# A Nanobody on the Helices of MICAL2

A glutamate projects from a helix in the bMERB domain of the mouse [F-actin]-monooxygenase MICAL2, and the nanobody examined here gathered both its amino terminus and its first binding loop around it. Beside this acidic residue lies a largely nonpolar patch. All structures and outcomes below are computed predictions, with no affinity measurements behind them.

Target sequence: KQEELKRLHKAQAIQRQLEEVEERQRTLAIQGVKLEKVLRGEAADSGTQDEAQLLQEWFKLVLEKNKLMRYESELLIMAQELELEDHQSRLEQKLRQKMLKDEGQKDENDLKEEQEIFEEMMQVIEQRNKLVDSLEEQRVKERTQDQHFEN

Starting nanobody: QVQLVESGGGVVQPGRSLRLSCAASGFTFFFLSMGWYRQAPGKQRELVARINRSGGVTNYADSVKGRFTISRDNSKNTMYLQMNSLKPEDTAVYYCAAQYGYASVDLFQYWGQGTQVTVSS

Computed backbone of the complex, before any changes:
Amino acid sequence: KQEELKRLHKAQAIQRQLEEVEERQRTLAIQGVKLEKVLRGEAADSGTQDEAQLLQEWFKLVLEKNKLMRYESELLIMAQELELEDHQSRLEQKLRQKMLKDEGQKDENDLKEEQEIFEEMMQVIEQRNKLVDSLEEQRVKERTQDQHFEN
Amino acid sequence: QVQLVESGGGVVQPGRSLRLSCAASGFTFFFLSMGWYRQAPGKQRELVARINRSGGVTNYADSVKGRFTISRDNSKNTMYLQMNSLKPEDTAVYYCAAQYGYASVDLFQYWGQGTQVTVSS
Repeated sequence: KQEELKRLHKAQAIQRQLEEVEERQRTLAIQGVKLEKVLRGEAADSGTQDEAQLLQEWFKLVLEKNKLMRYESELLIMAQELELEDHQSRLEQKLRQKMLKDEGQKDENDLKEEQEIFEEMMQVIEQRNKLVDSLEEQRVKERTQDQHFEN
Repeated sequence: QVQLVESGGGVVQPGRSLRLSCAASGFTFFFLSMGWYRQAPGKQRELVARINRSGGVTNYADSVKGRFTISRDNSKNTMYLQMNSLKPEDTAVYYCAAQYGYASVDLFQYWGQGTQVTVSS
């Protein structure tokens, strides 16, 4: 269906973004090792570099690594939400099919299956709400931390 | 929906090999980090091996290092555990597990039903 294809395309876009994050994380890790060696005096050129500039570069690197970690976490939450959205959509479709049968034609198994689908759907909705809550909590913490360090 | 199904367990003699498979449903397998756990009778469940999303980073319990290899094929939505040089101490139910979280914290959200591995002479 078109809805399923849209969710697949979103997952592929998230995957590409995550691959970019992982490549940047690898680059920063290499830079971090090099910079740490110079700051410790273990590199061949360690005595010829401006220490204040090196410390500034180190702090900049740490800040970027933290931003990448937060973005990575957000991307993974988005991927999990897509899987839950797809699951909910399939349950809704399944329930809709079951409800087309006339009430007088339903047996105990029909009613039990409908109830089981409904209960599973409610669990999925609860899981999705928890994910949204966790993302909002993370975003509030980020705003609070940023405000603290302004000035 | 992410559902995990293990296969490949059985009864083997010491020194032999087994390969376990964990097939995953859903379309977000690429985003899952995964692991194998085992539980012997009367013991707590323990981590055997884990693998990150790309397959490039793995970790093993000391008791299985050098004998077991974890791998994954993202095109088939499947994770594997190659178990070589099996010992009676490896006898356990083996579970597949998956999570969306950070690799540094084991907060596995999805679990398979388990597959029995028995190593006896």

Numbering runs sequentially along each chain rather than by an antibody scheme. The glutamate, target Glu83, met binder Gln1 and Val2 of the framework and Phe27 and Thr28 of the CDR1 loop. Binder Phe31 covered the nonpolar patch, while Arg53 of CDR2 formed salt bridges with target Glu22 and Glu72. From CDR3, Tyr100 and Tyr102 rested on target Gln80 and Ser73, respectively.

Each mutant was made from, and compared with, the working design, meaning the best nanobody up to that point. All replacements were in the binder.

## 1. Phe27 to Tyr

Phe27 lay against target Arg7, Leu8, Ala11, Leu82, Glu83 and Asp86, with a backbone hydrogen bond to Glu83. Adding a hydroxyl was predicted to be harmless but no help, and phenylalanine stayed. Tyrosine kept only the contacts with Leu8 and Ala11. Gains elsewhere, including binder Phe30 against target Leu18 and binder Tyr100 against Glu83, may have compensated.

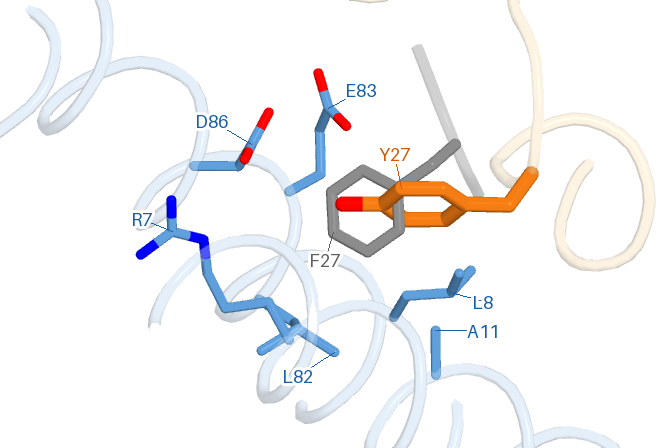
Phe27 to Tyr, with the old side chain gray, the new one orange, and target Arg7, Leu8, Ala11, Leu82, Glu83 and Asp86 blue. Here and below, any dashes link polar atoms that lie close in one sampled model; the text follows the consensus of the predictions, so the two can differ.

## 2. Leu32 to Phe and Ala103 to Gly

Neither Leu32 in CDR1 nor Ala103 in CDR3 touched the target consistently. The mutant nevertheless ranked far lower and could not be placed reliably on the target. A bulkier residue might have disturbed CDR1, or glycine might have loosened CDR3, but the contacts offered no explanation.

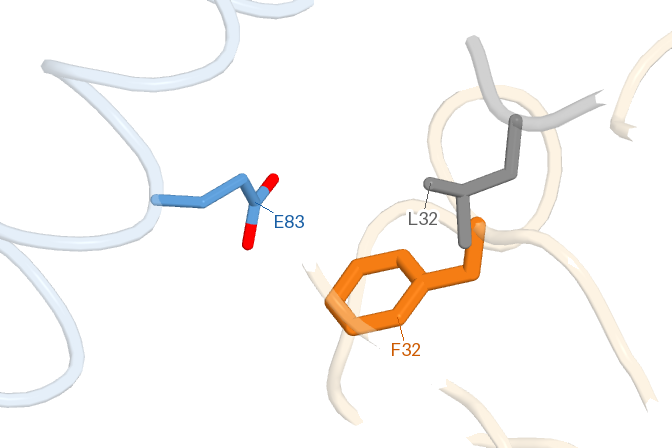
Leu32 to Phe, shown with target Glu83.

## 3. Phe31 to Leu and Tyr110 to Leu

Phe31 spanned target Ala11, Ile14, Gln15, Leu18, Leu76 and Ala79, whereas Tyr110 in CDR3 only grazed target Gln80. Leucine at both positions was predicted to impair binding severely. No dependable complex emerged. Leucine is nonpolar but may be too small to cover the patch as a flat ring does, although the loss of Tyr110 could also have mattered.

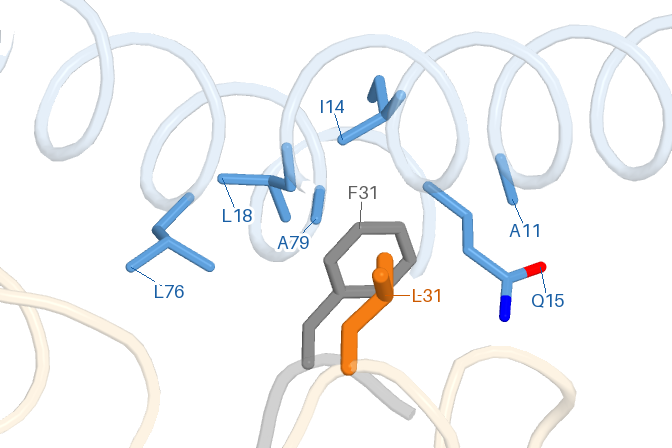
Phe31 to Leu, with target Ala11, Ile14, Gln15, Leu18, Leu76 and Ala79.

## 4. Phe31 to Val, Gly101 to Ala and Tyr102 to Trp

The ring on the nonpolar patch was replaced along with Gly101, which brushed target Leu76, and Tyr102, which lay on target Ser73. This combination ranked far below the working design, and its position on the target was uncertain. The short valine plausibly left the patch underfilled, though its effect could not be separated from those in CDR3.

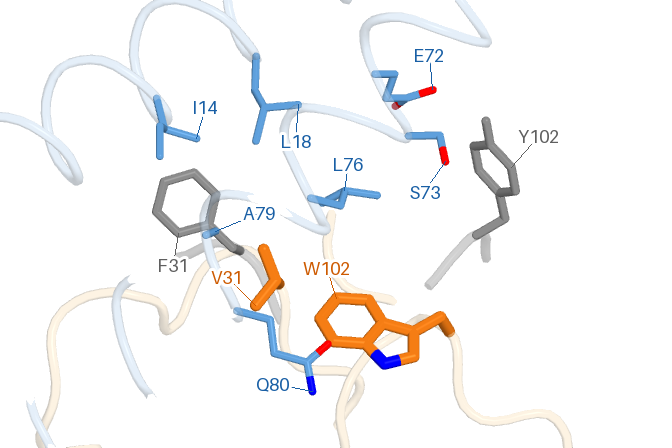
Phe31 to Val and Tyr102 to Trp, with target Ile14, Leu18, Glu72, Ser73, Leu76, Ala79 and Gln80.

## 5. Phe30 to Arg and Phe31 to Arg

Phe30 leaned on target Gln15, next to Phe31 on the nonpolar patch. Making both cationic was predicted to be very harmful, and no convincing binding mode remained. Burying a charge among leucines and alanines is costly, which makes position 31 a reasonable suspect without clearing position 30.

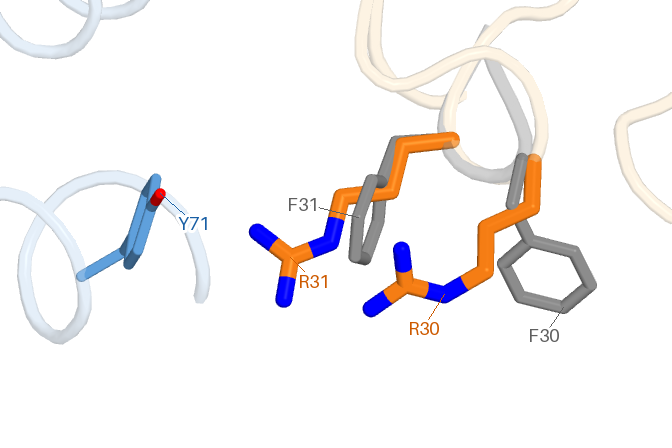
Phe30 to Arg and Phe31 to Arg in superimposed binders, with target Tyr71.

## 6. Phe30 to Tyr

Here the ring on target Gln15 received a hydroxyl. The replacement was predicted to improve binding, and the mutant became the working design. Tyr30 still rested on Gln15, while binder Val2 gained a backbone hydrogen bond to target Glu83 and binder Phe27 lost its own. A more polar ring may suit this edge of the site, near target Glu19, but no new hydrogen bond from the hydroxyl appeared.

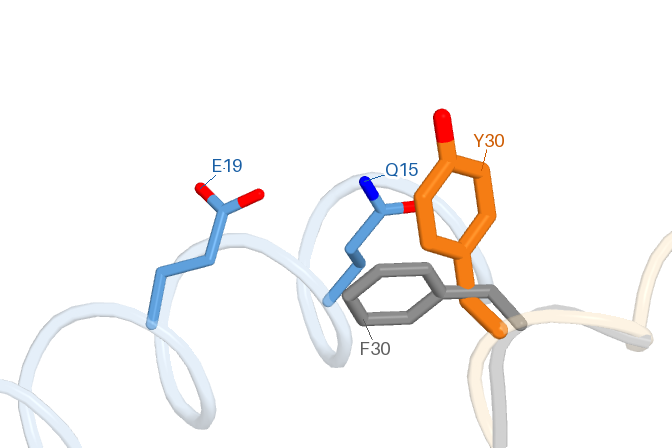
Phe30 to Tyr, with target Gln15 and Glu19.

## 7. Tyr30 to Phe, Ser104 to Gly and Asp106 to Val

Reversal of the ring on target Gln15 was combined with replacements at two CDR3 residues that had no lasting target contact. The mutant ranked far lower, with no trustworthy placement. Losing the hydroxyl probably contributed, but the starting design had docked with Phe30, so a change in the shape of CDR3 may have added to the damage.

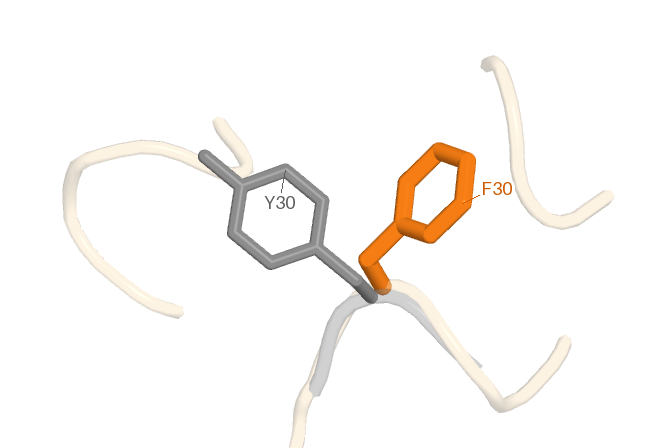
Tyr30 to Phe in superimposed binders.

## 8. Gly101 to Thr, Tyr102 to Leu and Ser104 to Gly

In the working design, Gly101 skimmed target Leu76, and neither Tyr102 nor Ser104 held a steady contact. Together these replacements were predicted to impair binding. Leu102 did settle against target Glu72 and form a backbone hydrogen bond to Ser73, while Thr101 and Gly104 lightly touched target Leu76 and Ser73, respectively. These added contacts did not account for the decline.

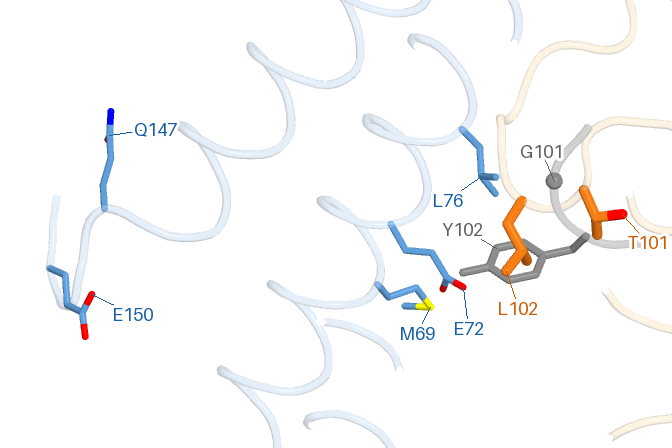
Tyr102 to Leu and Gly101 to Thr, with target Met69, Glu72, Leu76, Gln147 and Glu150.

## 9. Ser104 to Asn

Ser104 had no regular partner on the target. With asparagine the ranking was essentially unchanged, so serine was kept. Asn104 found no partner either, which probably explains the tolerance. Hydrogen bonds appeared from binder Tyr102 to the backbone of target Met69 and from binder Tyr110 to target Glu83, without evident benefit.

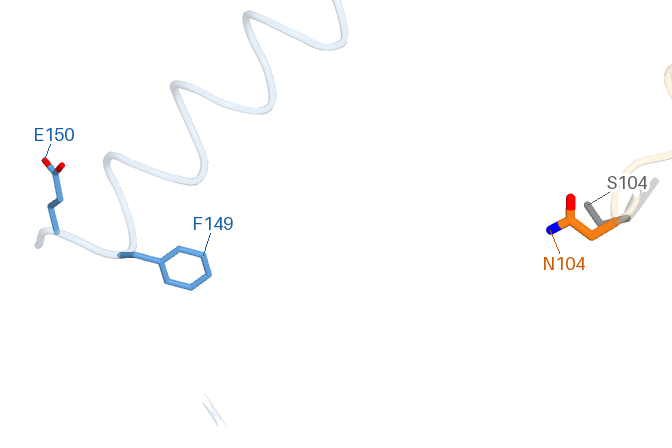
Ser104 to Asn, with target Phe149 and Glu150.

## 10. Gln109 to Tyr

Gln109, near the end of CDR3, made glancing contact with target Gln80. Tyrosine here was predicted to be strongly harmful. Yet it lay against target Gln127 and hydrogen-bonded to it, and binder Gln1, Thr28 and Tyr100 also gained contacts. The loss was therefore not evident from the contacts; accommodating a large ring may have strained the loop or its approach to the helices.

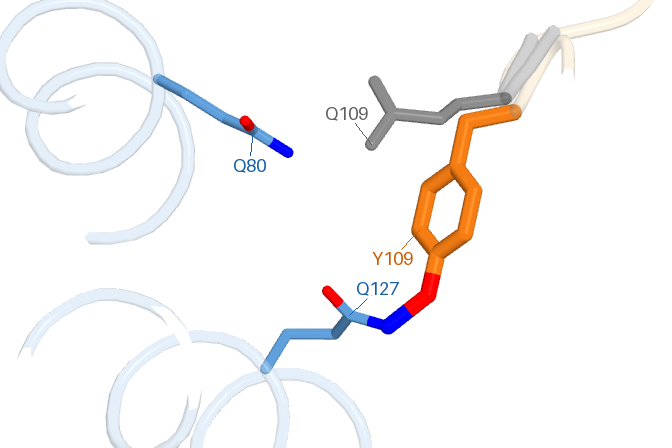
Gln109 to Tyr, with target Gln80 and Gln127.

## 11. Gly101 to Thr, Tyr102 to Ser and Leu107 to Ile

Of these CDR3 residues, Gly101 just reached target Leu76, and the others had no persistent contact. The mutant ranked higher, and all three replacements entered the working design. Thr101 brushed Leu76, Ser102 brushed target Glu72 and Leu76, and Ile107 remained unengaged. Binder Phe27 recovered its contacts with target Arg7 and Glu83, including the backbone hydrogen bond. The altered CDR3 may have let CDR1 seat better, though no single replacement could be credited.

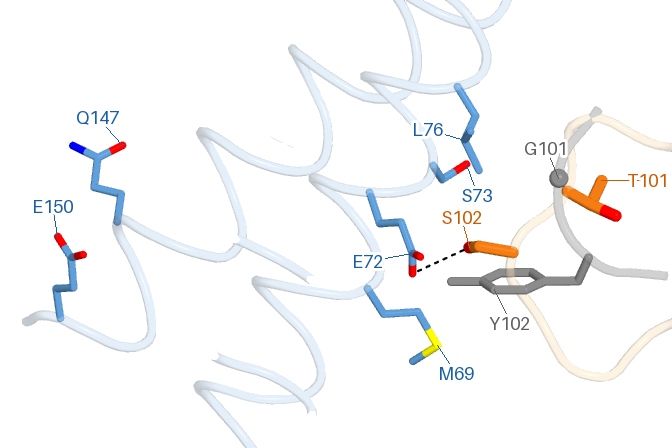
Tyr102 to Ser and Gly101 to Thr, with target Met69, Glu72, Ser73, Leu76, Gln147 and Glu150.

## 12. Gly55 to Lys and Gln109 to Asp

Gly55 in CDR2 lacked a steady target contact, and Gln109 sat at the fringe of target Gln80. The pair was predicted to be neutral and was not carried forward. Lys55 engaged nothing, and Asp109 touched Gln80 only lightly. Binder Gln1 traded its backbone hydrogen bond to target Glu83 for contacts with Leu84, His87 and Gln127, suggesting that the amino terminus had alternative resting places.

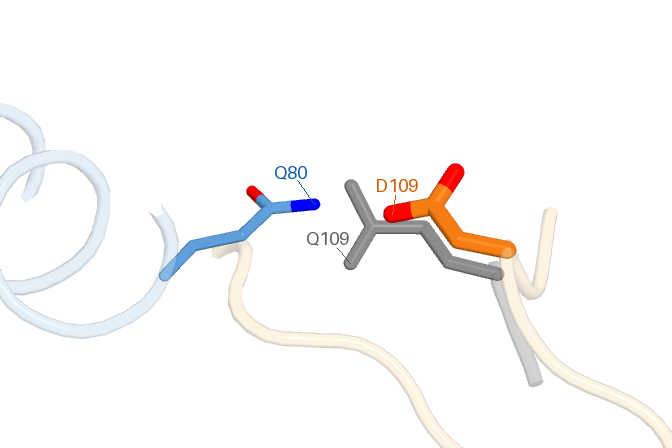
Gln109 to Asp, with target Gln80.

## 13. Tyr30 to Glu, Tyr100 to Met and Gln109 to Tyr

Tyr30 rested on target Gln15, Tyr100 covered target Ala79 and Gln80, and Gln109 grazed Gln80. Replacing all three was predicted to impair binding greatly, and no reliable arrangement of the complex was found. Tyr109 had already been damaging alone. Removing two interface rings and bringing a carboxylate near target Glu19 may have compounded the problem.

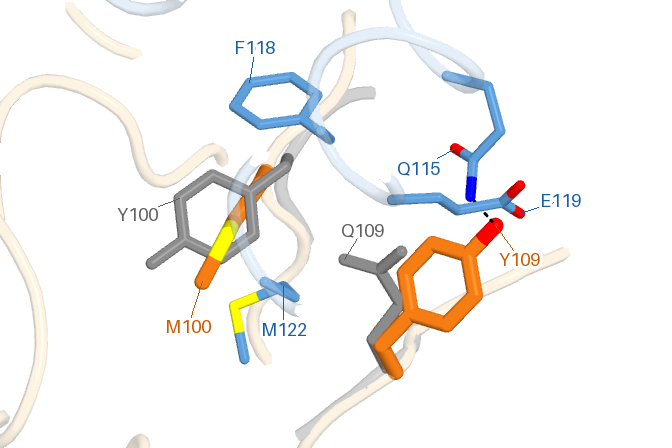
Tyr100 to Met and Gln109 to Tyr in superimposed binders, with target Gln115, Phe118, Glu119 and Met122.

## 14. Ser102 to Leu

Ser102 was in slight contact with target Glu72 and Leu76. The leucine mutant ranked lower. Its larger side chain lay against target Leu76 and Ile77, but binder Gln1 and Phe27 lost their backbone hydrogen bonds to Glu83, while binder Val2 and Tyr110 gained bonds to it. Local nonpolar packing may thus have come at the price of a poorer arrangement around that glutamate.

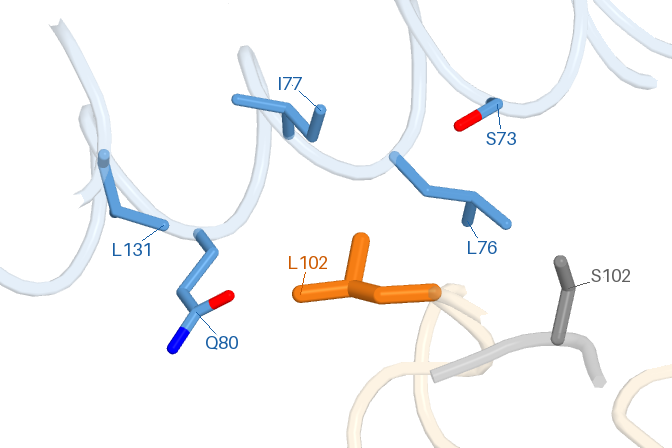
Ser102 to Leu in superimposed binders, with target Ser73, Leu76, Ile77, Gln80 and Leu131.

## 15. Tyr30 to Phe

The ring on target Gln15 lost its hydroxyl, this time with no accompanying replacement. The change was predicted to be harmful, in agreement with mutant 6. Phe30 still touched Gln15, but binder Phe27 left target Leu8, binder Thr28 no longer packed against Glu83, and binder Tyr110 lost a hydrogen bond to target Gln80. The hydroxyl may influence how the whole nanobody sits.

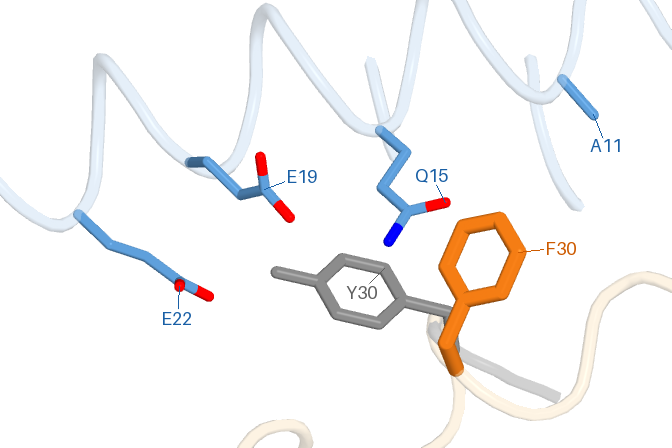
Tyr30 to Phe, with target Ala11, Gln15, Glu19 and Glu22.

## 16. Gly55 to Lys and Ser104 to Asp

Neither Gly55 nor Ser104 maintained contact with the target. Introducing charges at both was predicted to be slightly helpful, and both were retained. The new side chains made no steady contacts either. Longer-range electrostatics or loop conformation might underlie the small gain, which could not be assigned to either replacement.

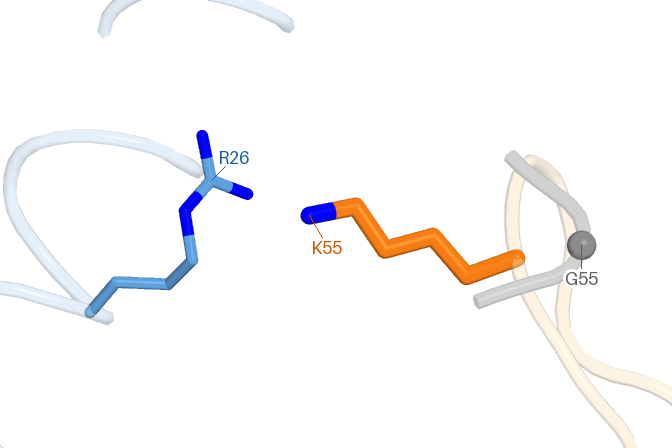
Gly55 to Lys, with target Arg26.

## What the target favors

Mutant 16 was the best design overall and ranked far above the start, although its predicted interface was only moderately confident. It carried Phe30 to Tyr, Gly55 to Lys, Gly101 to Thr, Tyr102 to Ser, Ser104 to Asp and Leu107 to Ile.

Final nanobody: QVQLVESGGGVVQPGRSLRLSCAASGFTFYFLSMGWYRQAPGKQRELVARINRSKGVTNYADSVKGRFTISRDNSKNTMYLQMNSLKPEDTAVYYCAAQYTSADVDIFQYWGQGTQVTVSS

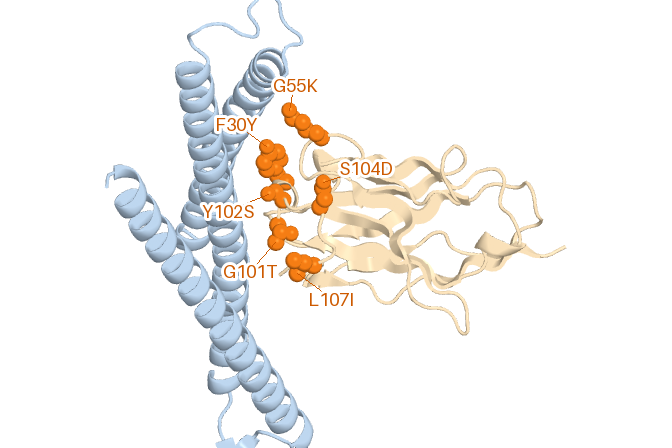
The final complex, with the target pale blue, the binder pale orange and the side chains that differ from the start as orange spheres.

The predictions favored an interface built largely on CDR1. Binder Phe31 covered the nonpolar patch around target Ile14, Leu18, Leu76 and Ala79, and every mutant with a smaller or charged residue there ranked far lower, though each also carried other replacements. Position 30 preferred tyrosine to phenylalanine against target Gln15, whereas position 27 accepted either ring. Binder Gln1, Phe27 and Thr28 supplied backbone hydrogen bonds to target Glu83. Binder Arg53, never varied, provided a positive charge for target Glu22 and Glu72.

In CDR3, the favored design kept Tyr100 against target Ala79 and Gln80, with Tyr110 hydrogen-bonded to Gln80. At position 102, a small polar serine, which hydrogen-bonded to target Glu72 in the final complex, was preferred to leucine. At position 109, the predictions supported keeping a modest polar side chain and avoiding tyrosine. They also counseled care at binder positions 32, 103, 104 and 106, which had no steady target contact: combinations that introduced glycine or greater nonpolar bulk there all ranked lower.